# Tuning a minibinder against a Vibrio DUF3069 protein

The target, a DUF3069 domain-containing protein from Vibrio, possibly one domain of it: MSDNQITLTIDDASPELKQVIVFDEVPEGMHDMLVSIHHASMASVQQAWDQLPKSAQNVVDNFEQFHALVTVGQGFAGVQLLEEFDSMPQTQNLTDEQKEASRASMLNDVLERCVKDMVKQVKKARRDPILKSEFVEVFKR

The starting design, a 72-residue minibinder: MALSFEPSQSKEALYFYVRVIFKRAENIIRAIAKRFGDDDYEDSPRYKKVKRFFKSFGFSAFKRLKIRLALL

The predicted pose of the binder on its target:
């Protein structure tokens, strides 16, 4: 039901950025799994947001902007892992079976670490004016 | 519960999801750059600065993962 709603709201002036397009192109039979993965990811990011003190939440204004930051980190780190996995020195001696199991596990770890790293950076920005200005520059003006 | 991905979930769905959020990540950065009136957003100093800032988070997470991979 209704889960073309990966709501990444940075600027609604760009309609081509709606998540709906991405889910409308989903391979048949995969939709429910992707919705499940997205909902689990949203719940994780929401929990991280709810545990932030208000002073840290104020760095990024609202949950939607916090989620957008996490999404960008996850996207770049995730694709980088997929692109570099087979050429890393650490994976050269793995069998194909080991590579397949390790790739999925490591990808999940990267997604989780992006959430934790963003929490750390937002908290740090409260006492680091240079870092705080980077967050302000991204979302406000 | 958090970002835990159950072993029974399709690996293909996880790979597809990552490519989806990468496309979304690019669109988010593009929208930020466009907010400042840049038609050629890839040459915009703002786009480059924003992209570099966000990639530093992903790169840090990836670096930590390389250390854990060496322990496998």
């Amino acid at each position: 039901m209704s889960d073309n709603q990966i709501t990444l709201t940075i600027d609604d002036a760009s309609p081509e950025l709606k998540q709906v397009i991405v889910f409308d192109e989903v391979p048949e039979g995969m939709h429910d799994m992707l919705v499940s993965i997205h909902h689990a990811s949203m719940a994780s990011v929401q929990q991280a947001w709810d545990q932030l003190p208000k002073s840290a939440q104020n760095v990024v204004d609202n949950f939607e902007q916090f989620h957008a930051l996490v999404t960008v980190g996850q996207g770049f780190a995730g694709v980088q892992l997929l692109e570099e996995f087979d050429s890393m020195p650490q994976t050269q001696n793995l069998t194909d079976e080991q590579k397949e199991a390790s790739r999925a596990s490591m990808l999940n770890d990267v997604l989780e670490r992006c959430v934790k790293d963003m929490v750390k950076q937002v908290k740090k920005a409260r006492r680091d004016p240079i870092l705080k200005s980077e967050f302000v520059e991204v979302f406000k003006r | 519960m958090a970002l835990s991905f159950e072993p029974s979930q399709s690996k293909e769905a996880l790979y597809f999801y990552v490519r989806v959020i990468f496309k979304r990540a690019e669109n988010i950065i593009r929208a930020i750059a466009k907010r400042f009136g840049d038609d050629d957003y890839e040459d915009s100093p703002r786009y480059k600065k924003v992209k570099r800032f966000f990639k530093s988070f992903g790169f840090s997470a990836f670096k930590r993962l390389k250390i854990r991979l060496a322990l496998l």

The binder laid two helices across a mostly helical site. The first ran from target M30 and I37 past L107 to V72 and F76, while the second reached from target V138 to L81 and M106. All structures and binding effects here were computed, not measured, and may be mistaken.

Each candidate was built on the incumbent, the best design up to that point. Residues belong to the binder unless marked as the target's.

## F to E at position 16, Y to F at 17, V to L at 18, I to R at 21

Predicted affinity was severely compromised, and no reliable pose emerged. F16 had rested against target V26, P27, M30 and L34, and Y17 had hydrogen-bonded to target H38. Putting a charge on that greasy patch and removing the hydroxyl could both have hurt.

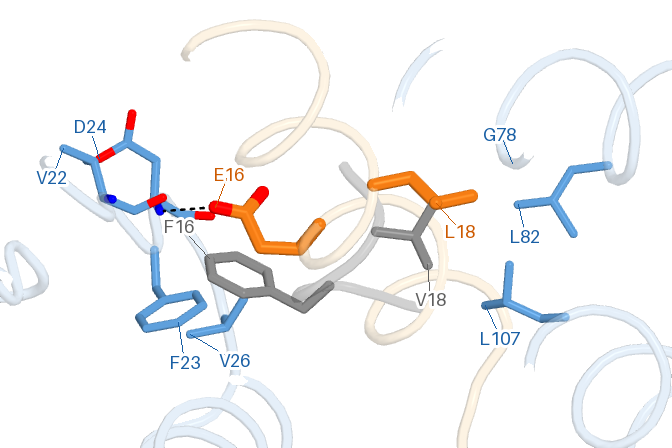
V to L at 18 and F to E at 16 near target V26, G78 and L107, with old side chains gray, new ones orange and target residues blue. These views use one predicted model apiece and draw its polar contacts as dashes; only those that persist from model to model count as bonds in the text.

## F to L at position 5, A to D at 25, F to W at 36, G to L at 58

With these substitutions, predicted affinity held, though the pose shifted. D25 gave up the alanine's contacts with target V72 and F76. W36 reached target A68 and V72, and L58 met target F76, A77, Q80 and L81, perhaps compensating. The incumbent stayed.

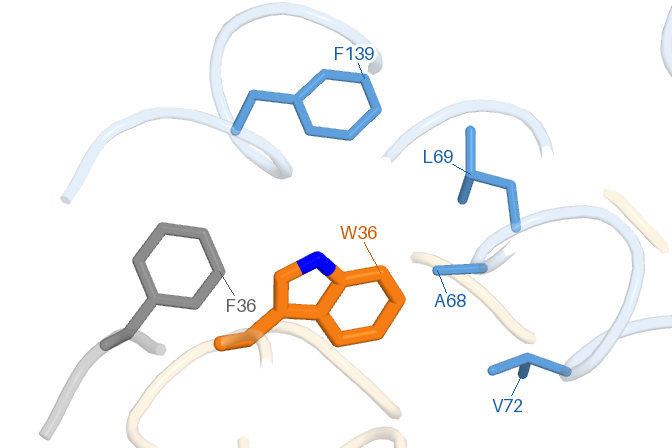
F to W at 36 near target A68 and V72, with the old binder overlaid on the new pose.

## K to V at position 11, Y to M at 17, R to N at 35, F to N at 62

With the incumbent as the baseline, this set lowered predicted affinity and left the pose uncertain. R35 had hydrogen-bonded to the backbone of target V138 and F139, and F62 had covered target L81 and M88. Short, polar asparagine may have been a poor replacement for either.

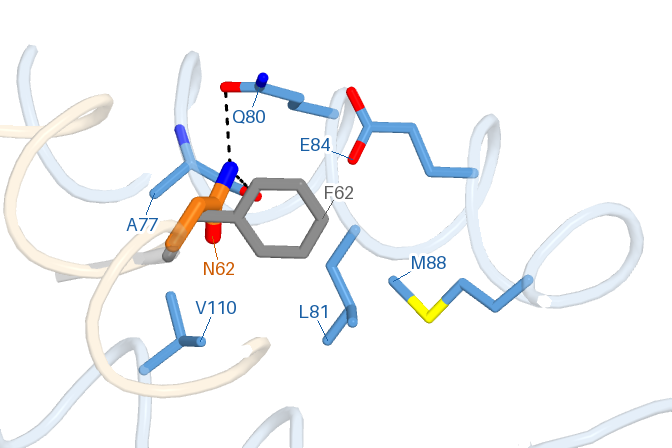
F to N at 62 near target Q80, L81, E84 and M88.

## P to F at position 7, F to Q at 36

In the model, this pair appeared neutral for binding. F7 found new contacts, including target I37 and L111, while Q36 traded target R141 for backbone hydrogen bonds around target V138. The added contacts brought no evident gain, and neither substitution was kept.

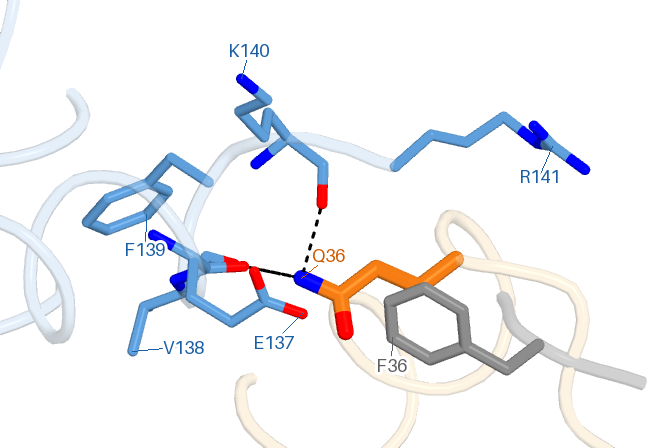
F to Q at 36 beside target E137 through R141.

## V to F at position 18, S to D at 60

The computed outcome was negative for binding. V18 had nestled among target G78, V79, L82 and L107. The larger ring reached target V110 and L111 but left V79 and L82, suggesting a poorer fit. Position 60 only grazed target D117, although aspartate brought a like charge near it.

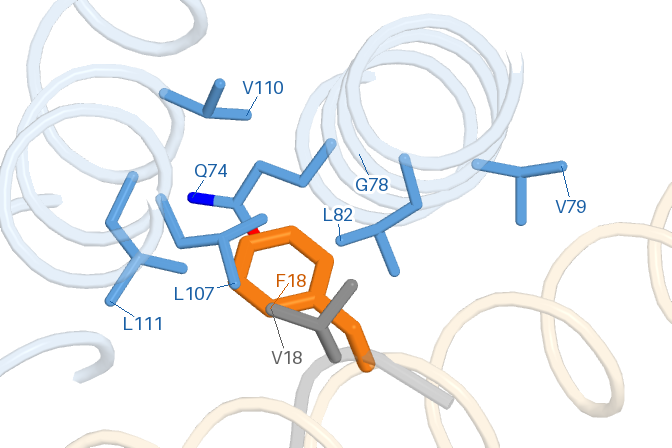
V to F at 18 among target G78, V79, L82 and L107.

## E to Y at position 12, N to W at 27, R to Q at 46, K to L at 66

This candidate seemed, by prediction, to bind less strongly than the incumbent, and it had no dependable pose. E12 and N27 had made little or no target contact, R46 had sat near the like-charged target R141, and K66 had touched target M88. Those contacts do not explain the loss.

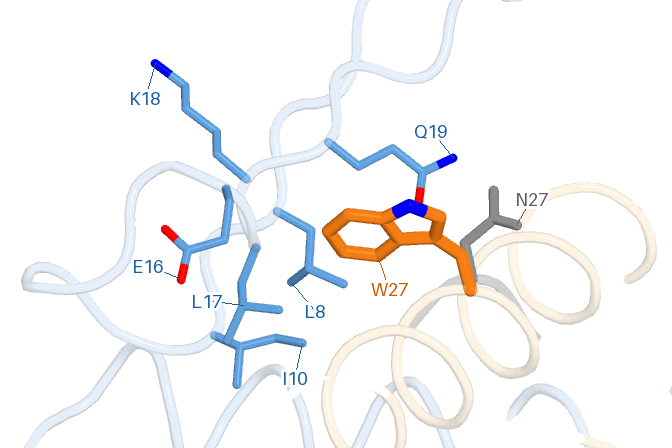
N to W at 27 near target L8, I10 and L17.

## V to F at position 20, I to R at 21

Predicted affinity was compromised. F20 gained target L8, I21 and F23, and R21 hydrogen-bonded to target S41 and Q74. However, Y15 lost target R103 and L107, so accommodating the larger side chains may have disturbed the helix elsewhere.

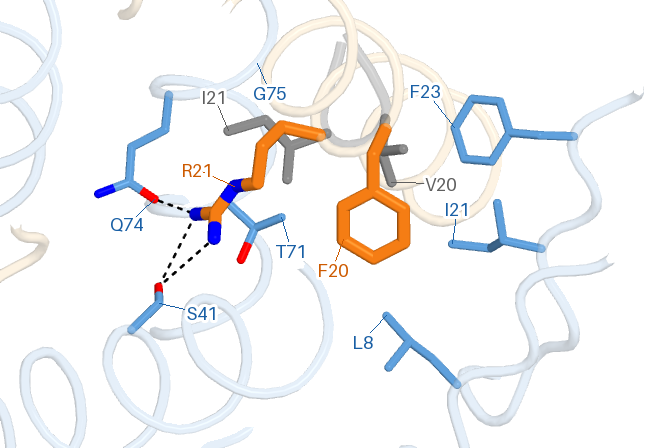
I to R at 21 and V to F at 20 near target F23, S41 and Q74.

## A to L at position 61, L to F at 69

Expected affinity decreased with this pair. L61 extended from target R113 to A77 and C114, while F69 kept target M106 and exchanged Q90 for D109. Farther off, Y15 and F53 each lost a hydrophobic contact. Neither substitution could be blamed alone.

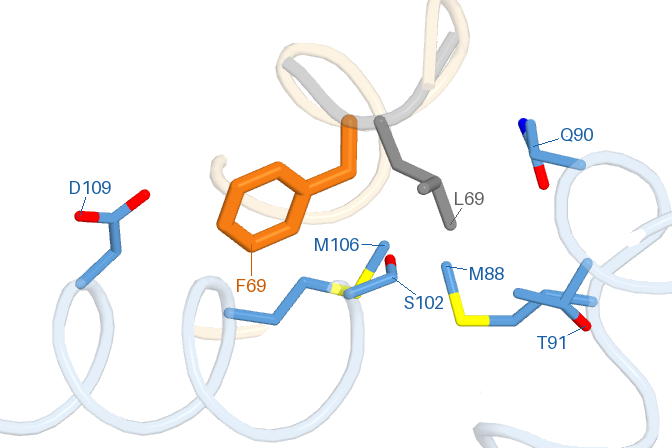
L to F at 69 near target Q90, M106 and D109.

## A to E at position 25, I to M at 29

Against the incumbent, these substitutions sharply lowered predicted affinity, leaving no trustworthy pose. Both original residues had lain against target V72 and F76, a surface offering glutamate no charge partner. Yet the earlier candidate with aspartate at 25 had held level in a shifted pose, so charge alone is an incomplete explanation.

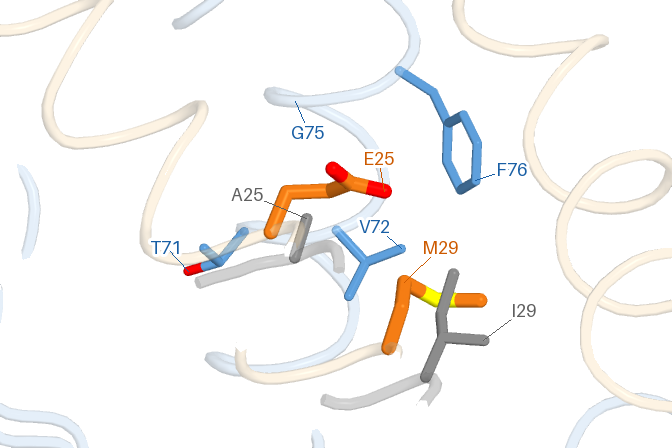
A to E at 25 and I to M at 29 near target V72 and F76.

## V to A at position 18, I to R at 21

In the calculation, this pair appeared to compromise binding. A18 only brushed target G78, V79 and L82, probably underfilling the space valine had occupied. R21 again hydrogen-bonded to target Q74, and Y15 again lost target L107.

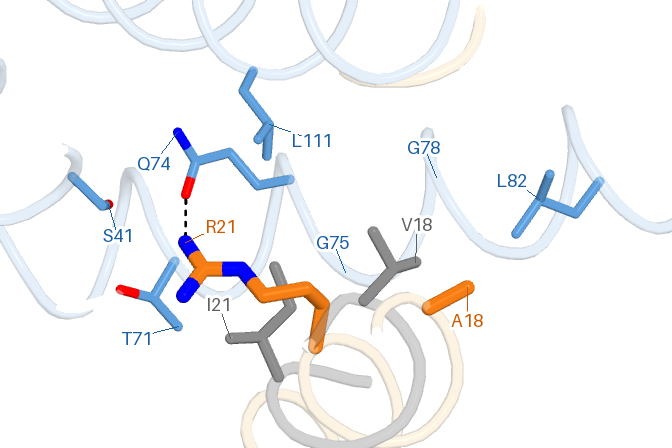
I to R at 21 and V to A at 18 near target Q74, G78 and L82.

## A to G at position 13, I to S at 28

The computed result was unfavorable for binding. G13 loosened alanine's hold on target M30 and M33, and S28 lost isoleucine's contacts with target A68 and V72. Both removed hydrophobic surface, and glycine also tends to destabilize helices.

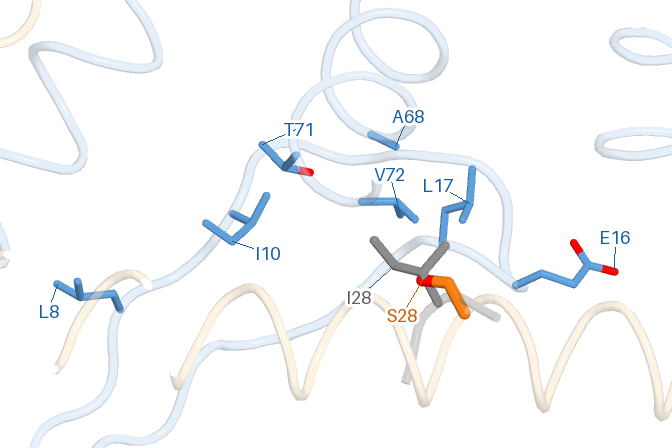
I to S at 28 near target L17, A68 and V72.

## K to N at position 49, L to I at 69

This candidate was predicted to bind about as strongly as the incumbent, which stayed. N49 dropped the salt bridge to target E137, and I69 moved from target Q90 and M106 to L94. The salt bridge was apparently dispensable in this combination.

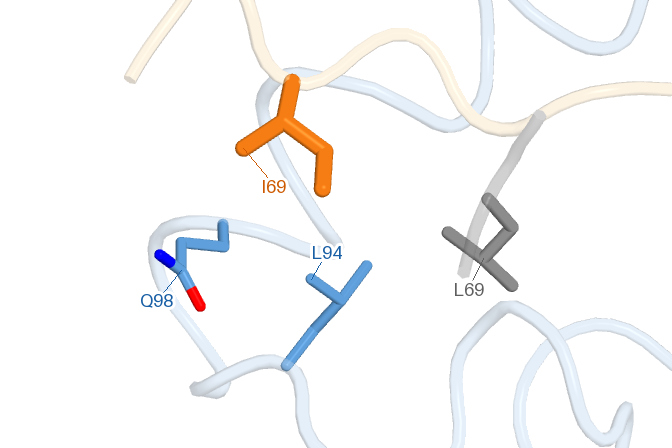
L to I at 69 near target L94 and Q98, with the old binder overlaid on the new pose.

## A to E at position 25, F to L at 53, F to L at 59, R to Q at 64

Modelled affinity was compromised, and the pose was unreliable. Besides revisiting glutamate at 25, the set removed F53's ring from target L131, F135 and V138, F59's ring from target Q80, and R64's salt bridge to target D117. Any of these could have contributed.

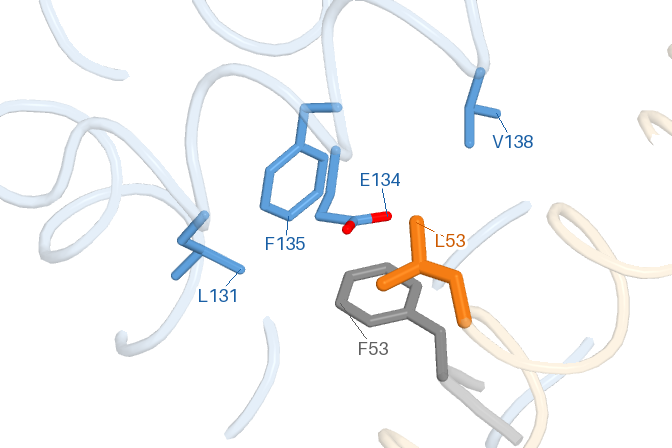
F to L at 53 near target L131, E134, F135 and V138.

## S to A at position 4, I to T at 21, R to G at 24, K to E at 55

Predicted affinity held under these substitutions, and the incumbent remained. T21 moved from target Q74 and G75 to T71, G24 lost arginine's hydrogen bond to the target L17 backbone, and E55 only skimmed target F76. Position 4 stayed clear of the target. None of the original side chains looked essential.

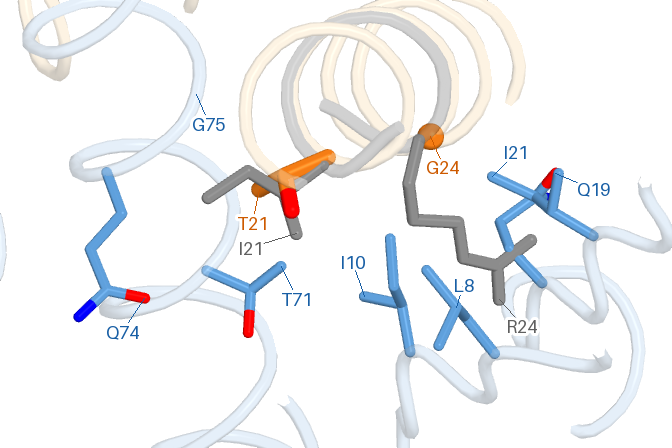
R to G at 24 and I to T at 21 near target Q19, I21 and T71.

## V to F at position 20, F to M at 22, R to Y at 24, F to L at 62

Relative to the incumbent, this set raised predicted affinity, and all four substitutions were carried forward. V20 had hardly reached target V22, whereas F20 lay against target I21, V22, F23 and V26. Y24 settled along the target strand from Q19 to I21. M22 preserved the contacts with target G75, F76 and V79, and L62 kept target Q80 and L81 while adding V110.

Aromatic coverage of the hydrophobic strand is a plausible source of the gain. Still, F20 had also appeared in a losing candidate alongside R21, so the credit belongs to the combination.

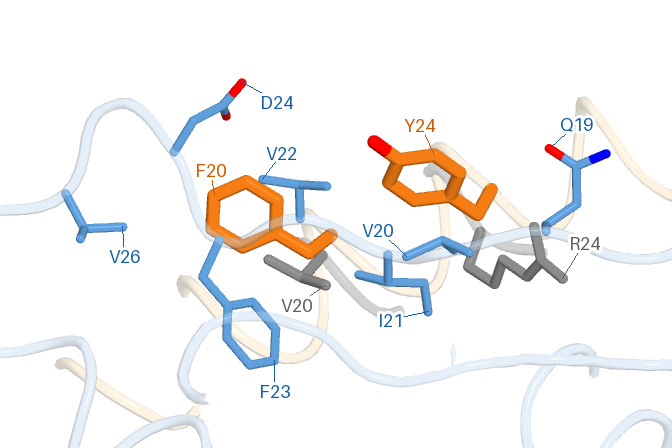
R to Y at 24 and V to F at 20 along target Q19 through V26.

## A to L at position 13, L to M at 14, F to L at 53, S to L at 60

According to the model, these substitutions appeared to weaken binding against the new incumbent. L13 spread from target M33 to M30, L34 and I37, but M14 lost target I37. L53 retreated from target F135 and V138, and L60 could not keep serine's hydrogen bond to target D117. The losses may have outweighed the added contacts.

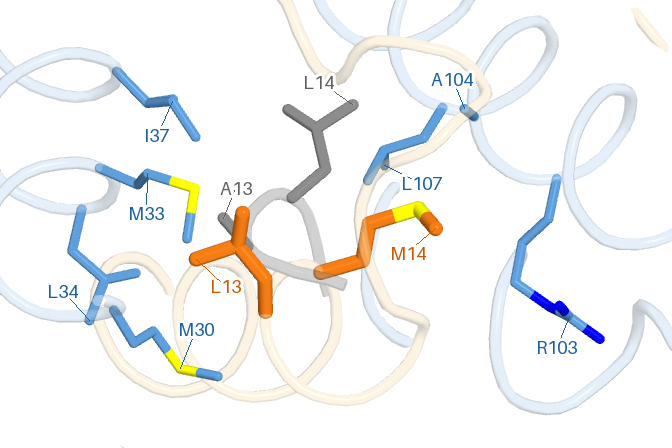
L to M at 14 and A to L at 13 near target M33, I37 and L107.

## L to V at position 65, L to F at 69

The computed outcome was strongly positive for binding, and this candidate became the incumbent. V65 kept target M106 and D109 and added V110 and R113. F69 kept target Q90 and M106 and added S102.

Positions 65 and 69 lie about a helical turn apart, so the smaller valine may have let the ring settle beside target M106. That would fit F69's earlier showing in a losing candidate that retained L65, though that design also differed elsewhere.

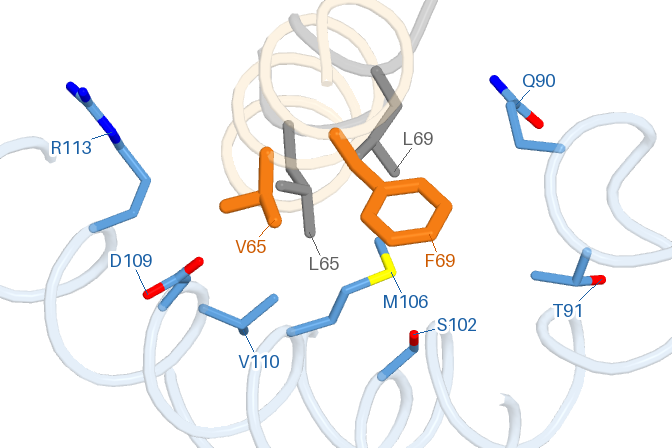
L to V at 65 and L to F at 69 near target S102, M106 and V110.

## L to K at position 3, A to I at 13, I to T at 28, F to M at 36

This candidate was predicted to bind less strongly than the incumbent, and its pose shifted. K3 lost target A40 and L111, while T28 exchanged target Q19 and V72 for A68. I13 added target M30, and M36 left target V136, E137 and R141 for F139. More polar side chains at 3 and 28 plausibly suited their hydrophobic neighbors less well.

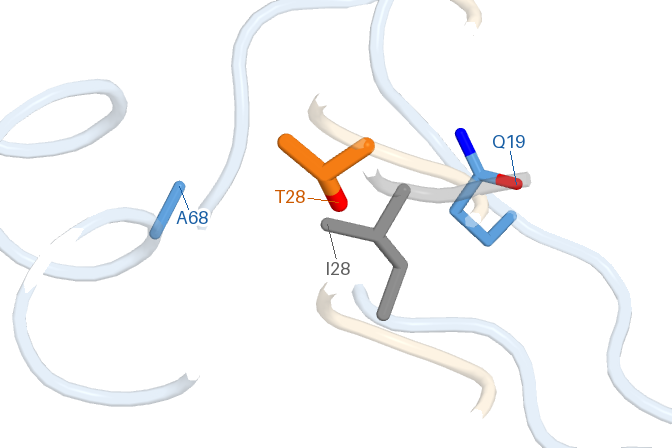
I to T at 28 near target Q19 and A68, with the old binder overlaid on the new pose.

## What the target wants from a binder

The best design overall: MALSFEPSQSKEALYFYVRFIMKYAENIIRAIAKRFGDDDYEDSPRYKKVKRFFKSFGFSALKRVKIRFALL

It carried F20, M22, Y24, L62, V65 and F69, had a confidently modelled interface, and was predicted to bind far better than the start.

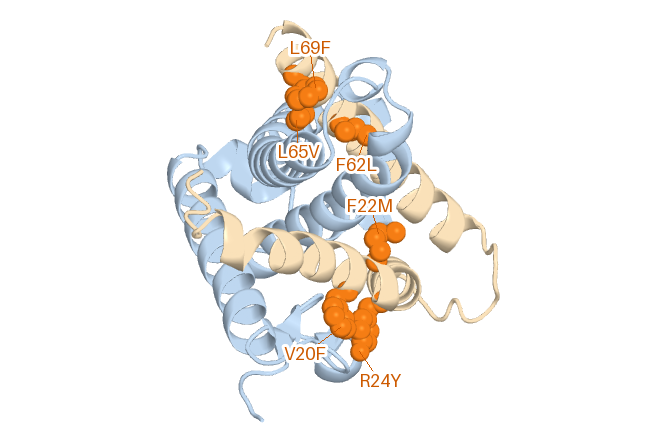
The final complex, with the target pale blue, the binder pale orange and side chains that differ from the start as orange spheres.

On the first helix, the predictions favor F16 and Y17 against target L34 and its neighbors, a compact valine at 18 beside target G78 and L107, and aromatics at 20 and 24 along the target strand. Nonpolar residues at 22, 25, 28 and 29 cover target V72 and F76.

On the second helix, they favor phenylalanines at 53, 54 and 57 over the region around target V72, M118 and V138, leucine at 62 against target L81, and valine at 65 paired with phenylalanine at 69 over target M106.

They lean against replacing A13 or V18, arginine at 21, glutamate at 25, small polar residues at 28, and leucine at 53. Each was tested only alongside other substitutions, so these are trends. Throughout, the predictions favor side chains that fit together, since added contacts alone often brought no gain.